Client: The site on my target, a CPCC family cysteine-rich protein from Actinomycetes, mixes oily and aromatic side chains with acids and arginines. How does a binder cover the greasy parts without stranding a charge away from water?

The target is: MPTSDLLPLADAVAVLRDAARTRHLCLGAEGFWLGVDGHRRSLEHILDLSDVSPRNARTNASIALSVIEQWPDDPSRFAVELVLISAAYPCPCCGHRTLGEPPGSYEICAVCFWEDDAVQLRWPTYEGGANRPSLLASQRAYAALGAMEHRFTGLVRAAADTEPLDFGWRPVDLDLDSFEDRGDREADWPDDLTTLYWWRPTFWRSKLPRT

My starting minibinder, of 94 residues, is: MEMEKRIREYFEEEGVSEELQEKLLEEFREKFKEYIAKMSPNTPIEEPYKLVNEAEDEAEEIAKKYLGSDFALQIAAYATAIFRRDFMAALASQ

A model of the two together, with the target as the first chain:
């Protein structure tokens, strides 16, 4: 998990102003008072955005800035620690936040080699899309081999610390997750394709109503 | 174009000359066009994916003439993904 060193306030502000361009989300910030015998956490300067979910990096950065710009700007006495993560989109095969665009980008995940085909996300048992196996089969292959398909095992890598599992990640479970029947006339695609992510509370086809 | 930037980054990491990069990308493009030309007007939308994946196998064989086996597979996979994205974008704009 990418955490900053202790930064002067001005530097922390600069990092947050650049966060949308660098596709990072601030999950939090903590202030520290600096002294001759070390530093101590300030109880008055704690920002926790881990429960607030703007997945829009610009909006997230704006919220964080509105708070920390009010903090002490005295680099000899006060410093800030930021907690940042990549704003990348999750790969539905491995769950790591490795993709730079919403579903349907055709981007290849560096961790498991899944190609981002929104059809195979919407229908997890569909074979012969951009990926030869279905999403479900690819998840099983990833669990067993470390890649979505045996032929790619030499081309993948472990997820970086900046590529965490998406919050609440789990593989598809056809007993819990509701998907459309294949071969029906297609309903309209959702306007927000991230609502195809079955593990998130925003999933567009919850099997049971959510409260 | 993000994937095209990535494929050129992979070429550069492996020390592939710019001349060879352009040769391979053009040969991939021609191979993909060859497979797309086999489609009829009534070909289902899924069939272009299947045909392009078959062309990937041939693209990999083309790349193996100049590159190591794992790298040739990687390059062919990225080239196929670029072509698929461009093809689907062109189809959506009609």
């Amino acid at each position: 998990m990418p955490t900053s060193d202790l930064l002067p306030l001005a530097d922390a502000v600069a990092v947050l102003r650049d966060a949308a361009r660098t596709r990072h989300l601030c999950l939090g910030a903590e202030g520290f008072w600096l002294g001759v015998d070390g530093h101590r956490r300030s109880l008055e300067h704690i920002l926790d955005l881990s429960d607030v979910s703007p997945r829009n990096a610009r909006t997230n950065a704006s919220i964080a800035l509105s708070v920390i710009e009010q903090w002490p700007d005295d680099p000899s006495r006060f410093a800030v620690e930021l907690v940042l993560i990549s704003a990348a989109y999750p790969c539905p095969c491995c769950g790591h936040r490795t993709l730079g665009e919403p579903p349907g980008s055709y981007e290849i995940c560096a961790v498991c080699f899944w190609e981002d085909d929104a059809v195979q996300l919407r229908w997890p048992t569909y074979e012969g899309g951009a990926n030869r196996p279905s999403l479900l089969a690819s998840q099983r292959a990833y669990a067993a081999l470390g890649a979505m398909e045996h032929r790619f095992t030499g081309l993948v890598r472990a997820a970086a610390d900046t590529e965490p599992l998406d919050f609440g990640w789990r593989p598809v479970d056809l007993d819990l997750d509701s998907f459309e029947d294949r071969g029906d006339r297609e309903a309209d695609w959702p306007d927000d394709l991230t609502t195809l992510y079955w593990w998130r509370p925003t999933f567009w086809r919850s099997k049971l109503p959510r409260t | 174009m993000e994937m095209e930037k990535r494929i050129r980054e992979y070429f550069e990491e492996e020390g592939v000359s710019e001349e060879l990069q352009e040769k391979l990308l053009e040969e991939f493009r021609e191979k993909f066009k060859e497979y797309i030309a086999k489609m009829s007007p009534n070909t289902p939308i899924e069939e272009p994916y299947k045909l392009v994946n078959e062309a990937e196998d041939e693209a990999e064989e083309i790349a193996k003439k100049y590159l190591g086996s794992d790298f040739a597979l990687q390059i062919a996979a990225y080239a196929t993904a670029i072509f698929r994205r461009d093809f689907m974008a062109a189809l959506a704009s009609q």

Consultant: It lays helix 4 across the target's Tyr106, Ile108, Phe113, Phe152 and Leu155, while acids on helix 3 meet the target's Arg132 and Arg151. None of these binders has been made or assayed, so structures and binding effects alike are predictions. Each variant is compared with the working design, the best so far.

Client: What happens with Tyr78→Lys and Ala81→Lys?

Consultant: Predicted binding is greatly reduced. In the working design, both helix 4 residues rest on the target's Ile108, and Tyr78 also reaches its Phe113. The variant has no reliable placement. Burying charge on that oily surface may be the cost, but neither change can be blamed separately.

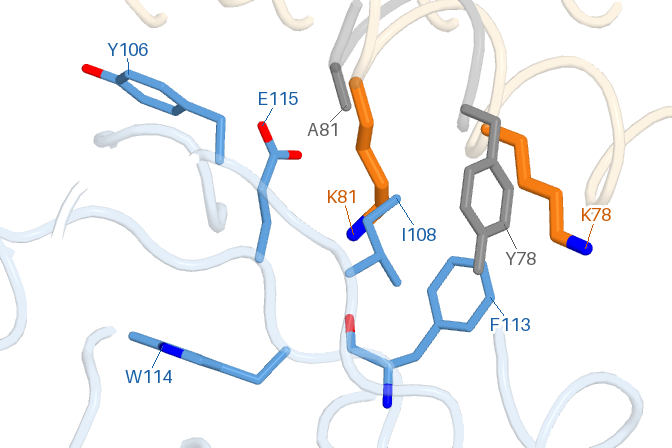
Tyr78→Lys and Ala81→Lys overlaid on the earlier pose near Ile108 and Phe113, with old side chains gray, new ones orange and target residues blue. Dashes in these pictures mark polar contacts in a single prediction; some don't hold up in repeat predictions, and the text doesn't count them.

Client: And Arg6→Glu with Leu73→Phe?

Consultant: This is a far poorer predicted binder. Arg6, on helix 1, normally pairs with the target's Glu107, while Leu73, on helix 4, nestles against the target's Phe152 and Leu155. Acid facing acid and an oversized ring are both plausible problems, though no trustworthy complex emerges to show either.

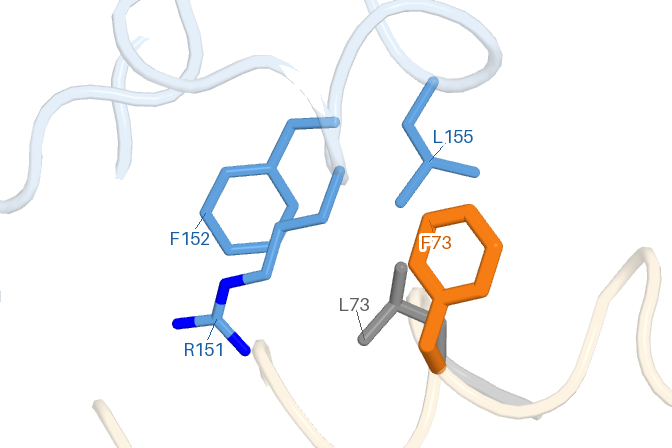
Leu73→Phe overlaid on the earlier pose, beside target Arg151, Phe152 and Leu155.

Client: What about Leu73→Gln alone?

Consultant: It underperforms badly in silico. Glutamine still touches the target's Leu155 but leaves its Phe152. The binder's Glu56 also loses its salt bridges to target Arg132 and Arg151, and its Tyr78 comes off target Phe113. A polar amide seems ill suited to this hydrophobic patch.

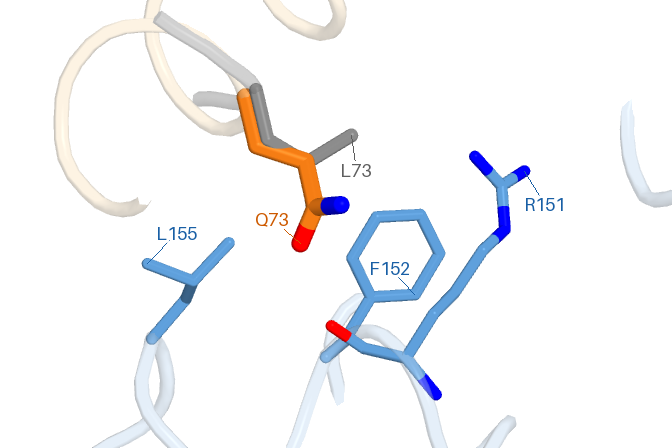
Leu73→Gln with target Arg151, Phe152 and Leu155.

Client: How do Tyr49→Phe and Ala81→Leu fare?

Consultant: Together they are predicted to diminish binding sharply. Tyr49, on helix 3, hydrogen-bonds to the target's Tyr106, and phenylalanine lacks the hydroxyl. Leucine adds bulk where alanine already meets the target's Ile108. Either could matter, and the new contacts are too uncertain to read.

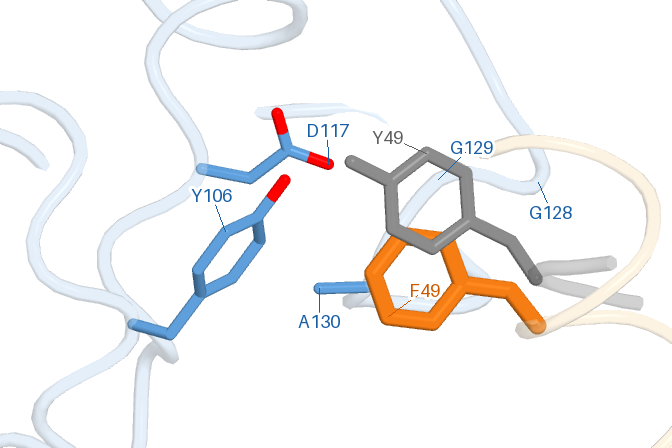
Tyr49→Phe near target Tyr106, Asp117 and Gly129.

Client: Suppose we combine Arg84→Trp and Arg85→Lys.

Consultant: Predicted binding is much reduced. These helix 4 arginines both lie against the target's Tyr106, with Arg84 bridging to its Glu115 and Arg85 to its Glu101. A rigid ring and a shorter cation may fit poorly there, but the variant finds no convincing position, and their effects cannot be separated.

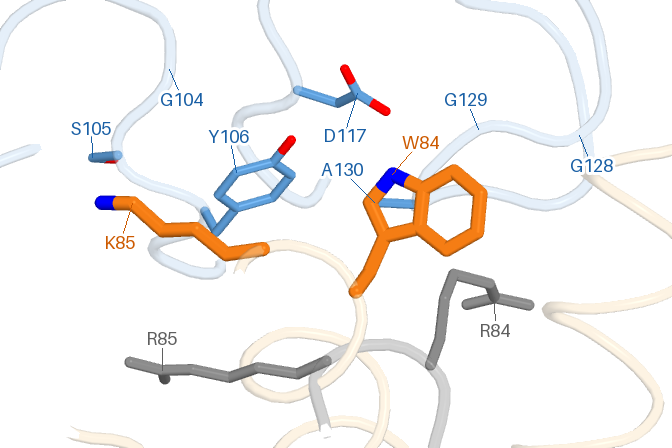
Arg84→Trp and Arg85→Lys near target Ser105, Tyr106 and Ala130.

Client: What does Ala77→Asp do?

Consultant: It makes a much poorer predicted binder. The alanine's methyl group, on helix 4, sits against the target's Phe113, and with aspartate no dependable arrangement appears. Presumably a carboxylate gives up water there and gets little back from the aromatic ring.

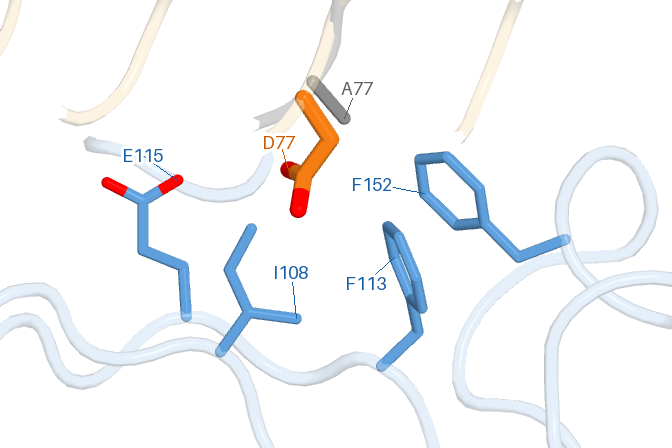
Ala77→Asp overlaid on the earlier pose, near target Ile108, Phe113 and Glu115.

Client: And Tyr49→Val with Ala81→Arg?

Consultant: The pair underperforms heavily in silico. Valine touches the target's Gly128 in place of its Tyr106 and Gly129, while arginine gives up target Ile108 and only grazes target Glu115. The binder shifts: its Arg84 leaves target Tyr106 and gains hydrogen bonds to the target backbone, while its Asn53 loses its own. Those new bonds apparently cannot repay the disruption.

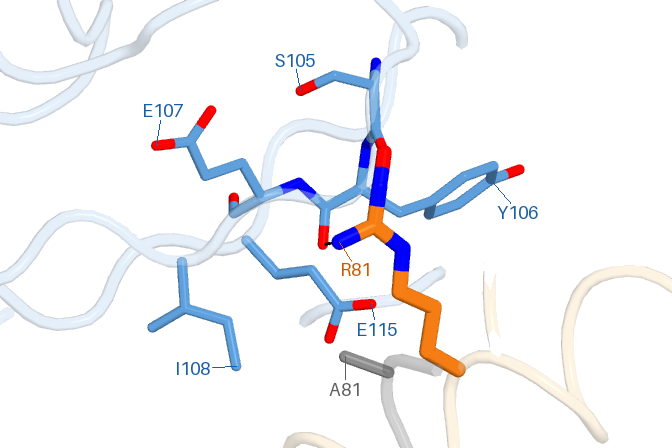
Ala81→Arg near target Tyr106, Ile108 and Glu115.

Client: How about Glu46→Tyr with Arg84→Ser?

Consultant: These are predicted to diminish binding severely. Glu46, on helix 3, only brushes the target's Tyr126, whereas Arg84 engages its Tyr106, Ala130 and Glu115. Serine may offer too little packing, or tyrosine may intrude. Without a credible complex, the cause stays open.

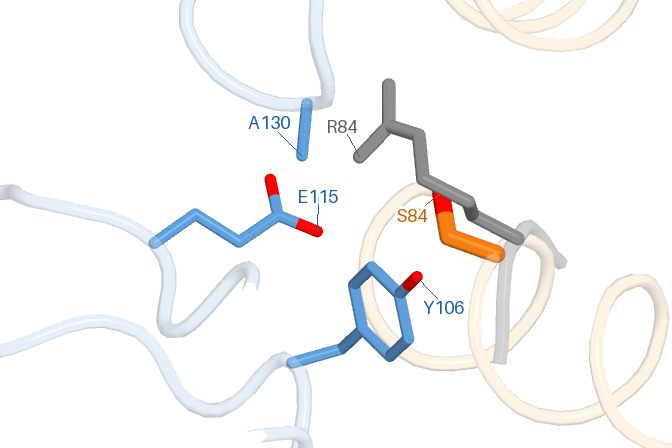
Arg84→Ser with target Tyr106, Glu115 and Ala130.

Client: What of Arg84→Val by itself?

Consultant: Predicted binding is essentially unchanged, so the starting sequence remains the working design. Valine keeps contact with the target's Tyr106 but not its Ala130 or Glu115. Elsewhere, binder Arg6 gains a hydrogen bond to the target backbone, binder Asn53 loses its own, and binder Tyr49 reaches target Gly128. The salt bridge looks dispensable, perhaps because nonpolar packing survives.

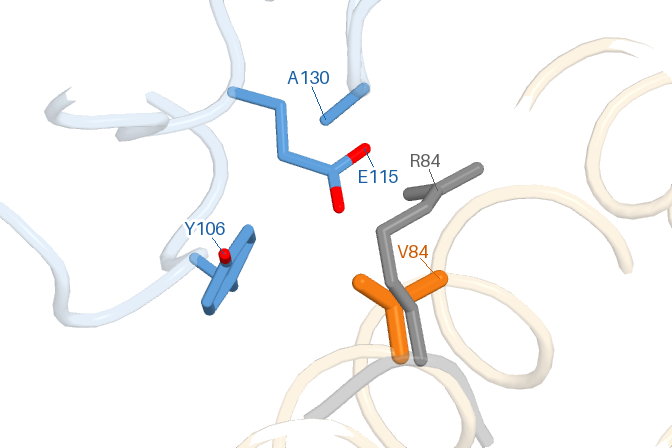
Arg84→Val with target Tyr106, Glu115 and Ala130.

Client: And Leu73→Asp?

Consultant: That gives a far poorer predicted binder, with no settled placement. Leucine's fit against the target's Phe152 and Leu155 is traded for a short, charged side chain. As with glutamine, polarity seems unwelcome here.

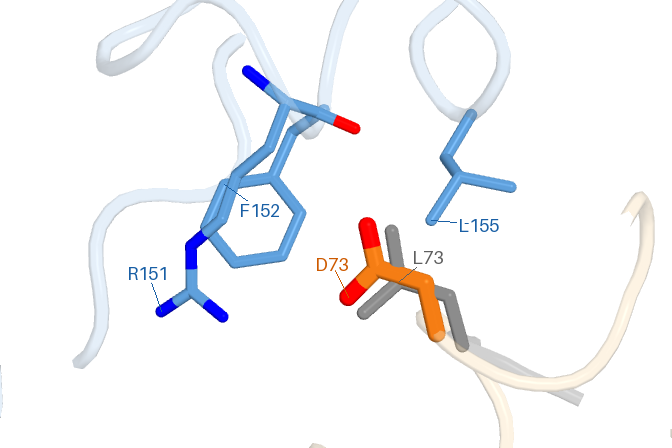
Leu73→Asp overlaid on the earlier pose, beside target Phe152 and Leu155.

Client: What does Leu73→Phe do on its own?

Consultant: It underperforms in silico, though less severely than the polar replacements. The ring keeps the target's Phe152 and Leu155 and adds its Arg151, but binder Glu56 loses its salt bridges. Extra bulk may disturb the neighbouring fit. Since the earlier pairing with Arg6→Glu fares worse, that charge reversal probably adds harm.

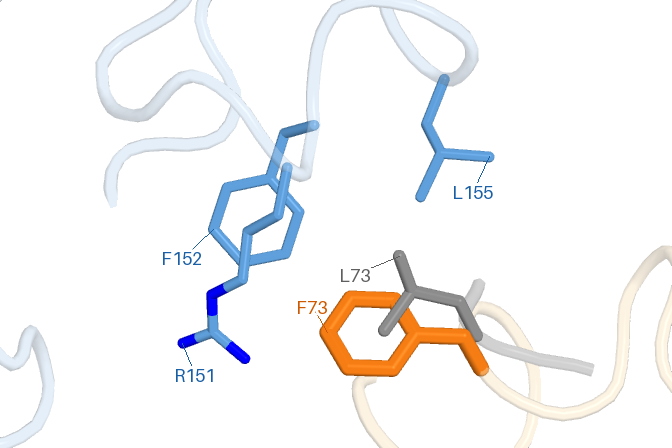
Leu73→Phe with target Arg151, Phe152 and Leu155.

Client: How does Lys50→Arg fare?

Consultant: It is predicted to boost binding and joins the working design. Neither side chain at this helix 3 position holds a lasting contact with the target. The binder's Arg6 gains a hydrogen bond to the backbone of target Ile108, but so it does with Arg84→Val, so the contacts don't really explain the gain.

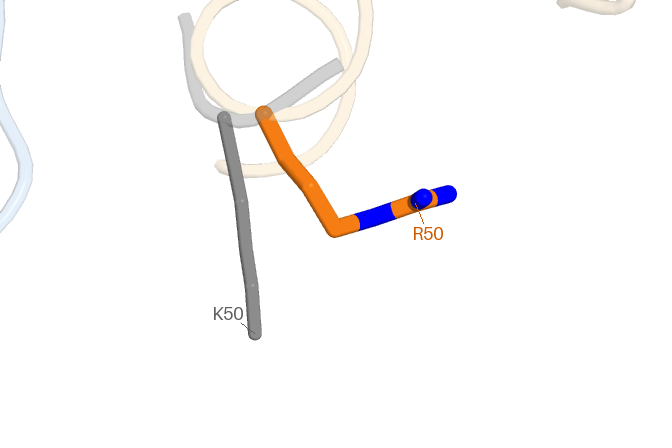
Lys50→Arg, with no target residue near enough to be drawn.

Client: What about Glu56→Gly with Ala81→Phe?

Consultant: Predicted binding is drastically reduced, and the binder cannot be placed with confidence. Glycine removes an acid facing the target's Arg132 and Arg151 and may loosen helix 3. Phenylalanine puts a large ring where a methyl group meets the target's Ile108. Crowding would fit the other variants at binder position 81, although each carries a second change.

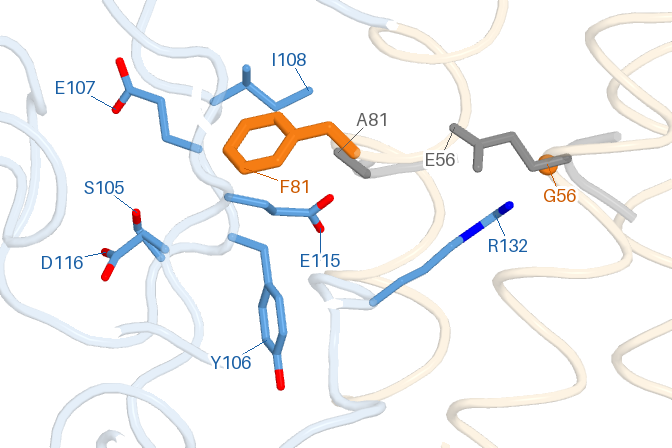
Ala81→Phe and Glu56→Gly overlaid on the earlier pose, near target Ile108, Glu115 and Arg132.

Client: And Pro48→Val with Tyr78→Asn?

Consultant: This is a better predicted binder, and both changes are carried forward. Position 48, on helix 3, has no persistent target contact either way, and asparagine only skims the target's Ile108 and Phe113, where tyrosine rests fully. The binder's Tyr49 gains a hydrogen bond to target Asp117 and packing against target Tyr126, while Met3 and Arg6 on helix 1 lose contacts. Removing proline may steady helix 3, or the smaller residue at 78 may let the binder settle differently.

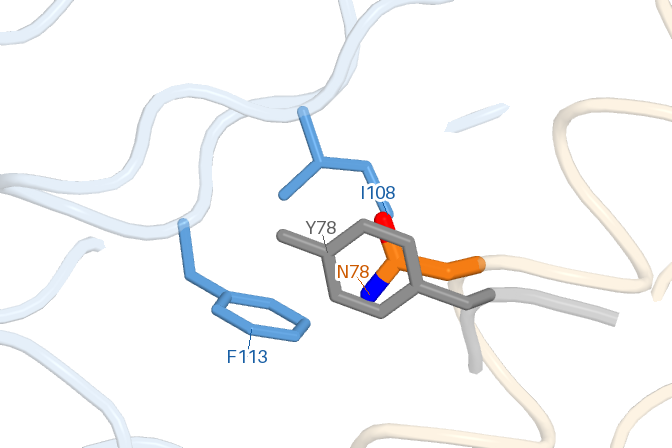
Tyr78→Asn with target Ile108 and Phe113.

Client: What does Arg84→Trp do in this design?

Consultant: It underperforms by a wide margin in silico. Tryptophan keeps none of arginine's hold on the target's Tyr106, Ala130 and Glu115. Binder Asp70 also leaves target Leu155, and binder Ala81 leaves target Glu115. Since valine is tolerated in the starting design, shape is a likelier cause than lost charge.

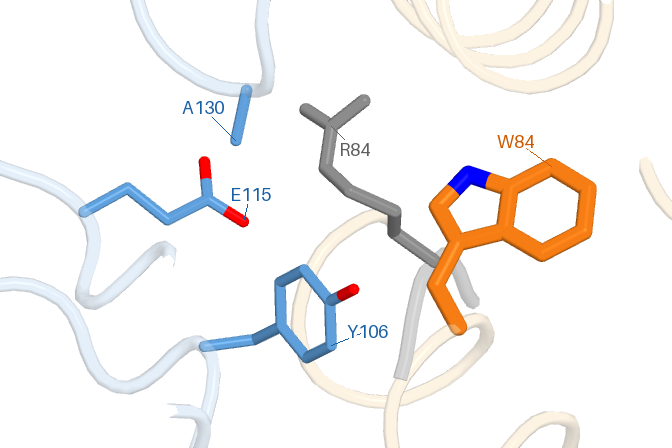
Arg84→Trp with target Tyr106, Glu115 and Ala130.

Client: How about Asn53→His?

Consultant: Predicted binding is about the same, so asparagine stays. Histidine preserves the hydrogen bond from helix 3 to the backbone of the target's Gly129 and also leans on its Ala130 and Arg132. The added contact brings no evident benefit.

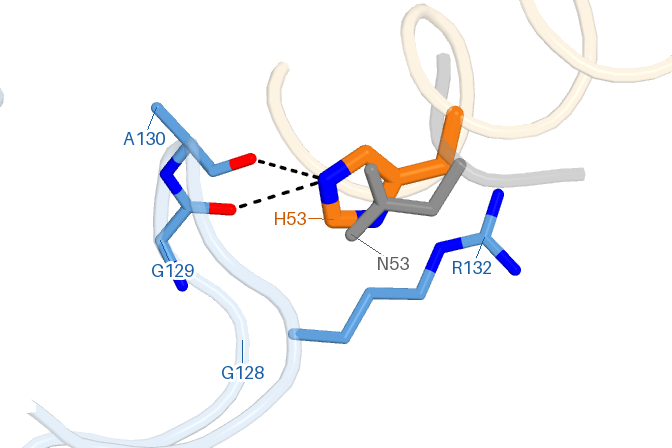
Asn53→His with target Gly129, Ala130 and Arg132.

Client: And Asp70→Val?

Consultant: It performs on a par in silico and is not kept. Either side chain on helix 4 lies against the target's Leu155. Perhaps this spot is exposed enough for an acid to stay hydrated, leaving little to gain from an oily group.

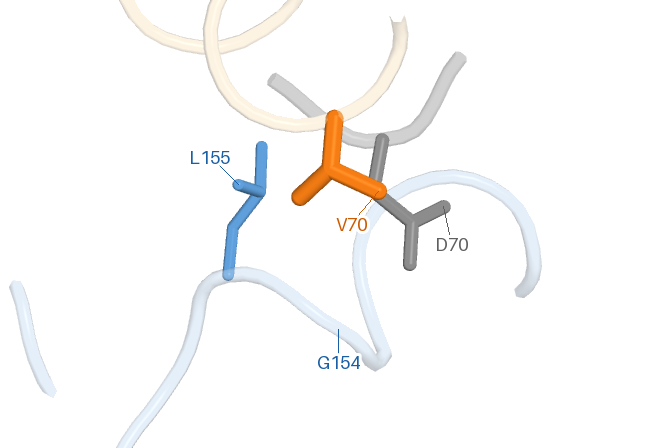
Asp70→Val with target Gly154 and Leu155.

Client: What happens with Glu46→Lys and Glu56→Gly?

Consultant: Predicted binding is effectively unchanged, and the working design stands. Glu46 now pairs with the target's Arg182, while lysine merely grazes its Tyr126. Glu56 by now hardly reaches the target's arginines, so glycine forfeits little. Binder Tyr49 also slips off target Gly128. Neither acid appears essential here, unless the changes offset each other.

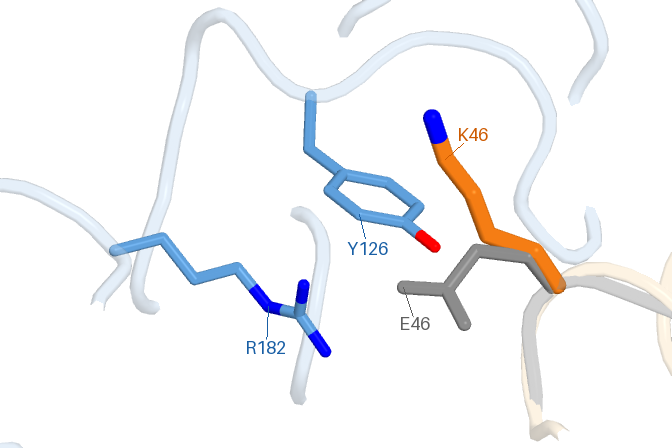
Glu46→Lys with target Tyr126 and Arg182.

Client: Which design comes out best overall?

Consultant: The one carrying Pro48→Val, Lys50→Arg and Tyr78→Asn, a far better predicted binder than the start.

Its sequence is: MEMEKRIREYFEEEGVSEELQEKLLEEFREKFKEYIAKMSPNTPIEEVYRLVNEAEDEAEEIAKKYLGSDFALQIAANATAIFRRDFMAALASQ

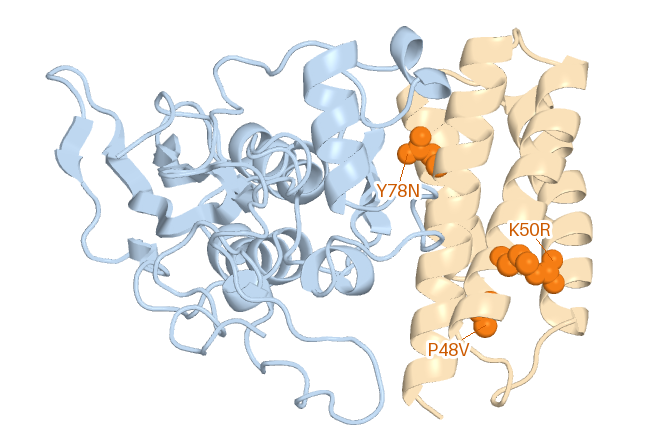
The final complex, with the target pale blue, the binder pale orange, and the changed side chains Val48, Arg50 and Asn78 as orange spheres.

Client: So what does this target want from a binder?

Consultant: The predictions favor a compact nonpolar face on helix 4: Leu73 against the target's Phe152 and Leu155, Ala77 against its Phe113, and Ala81 against its Ile108. The binder's Arg84, Arg85 and Met88 gather around target Tyr106, with the arginines bridging to target Glu115 and Glu101, although valine can serve at 84 in the starting design.

On helix 3, the favored design has Tyr49 hydrogen-bonding to target Asp117, Asn53 or histidine to the backbone of target Gly129, and Asp57 pairing with target Arg132. The predictions also favor binder Arg50, and Val48 together with Asn78, despite their scant direct contact. Binder positions 46, 56 and 70 look more forgiving.

They argue against polar or aromatic replacements at 73, an acid at 77 and tryptophan at 84. They probably also disfavor an acid at 6 and large side chains at 81, though that evidence comes only from paired changes.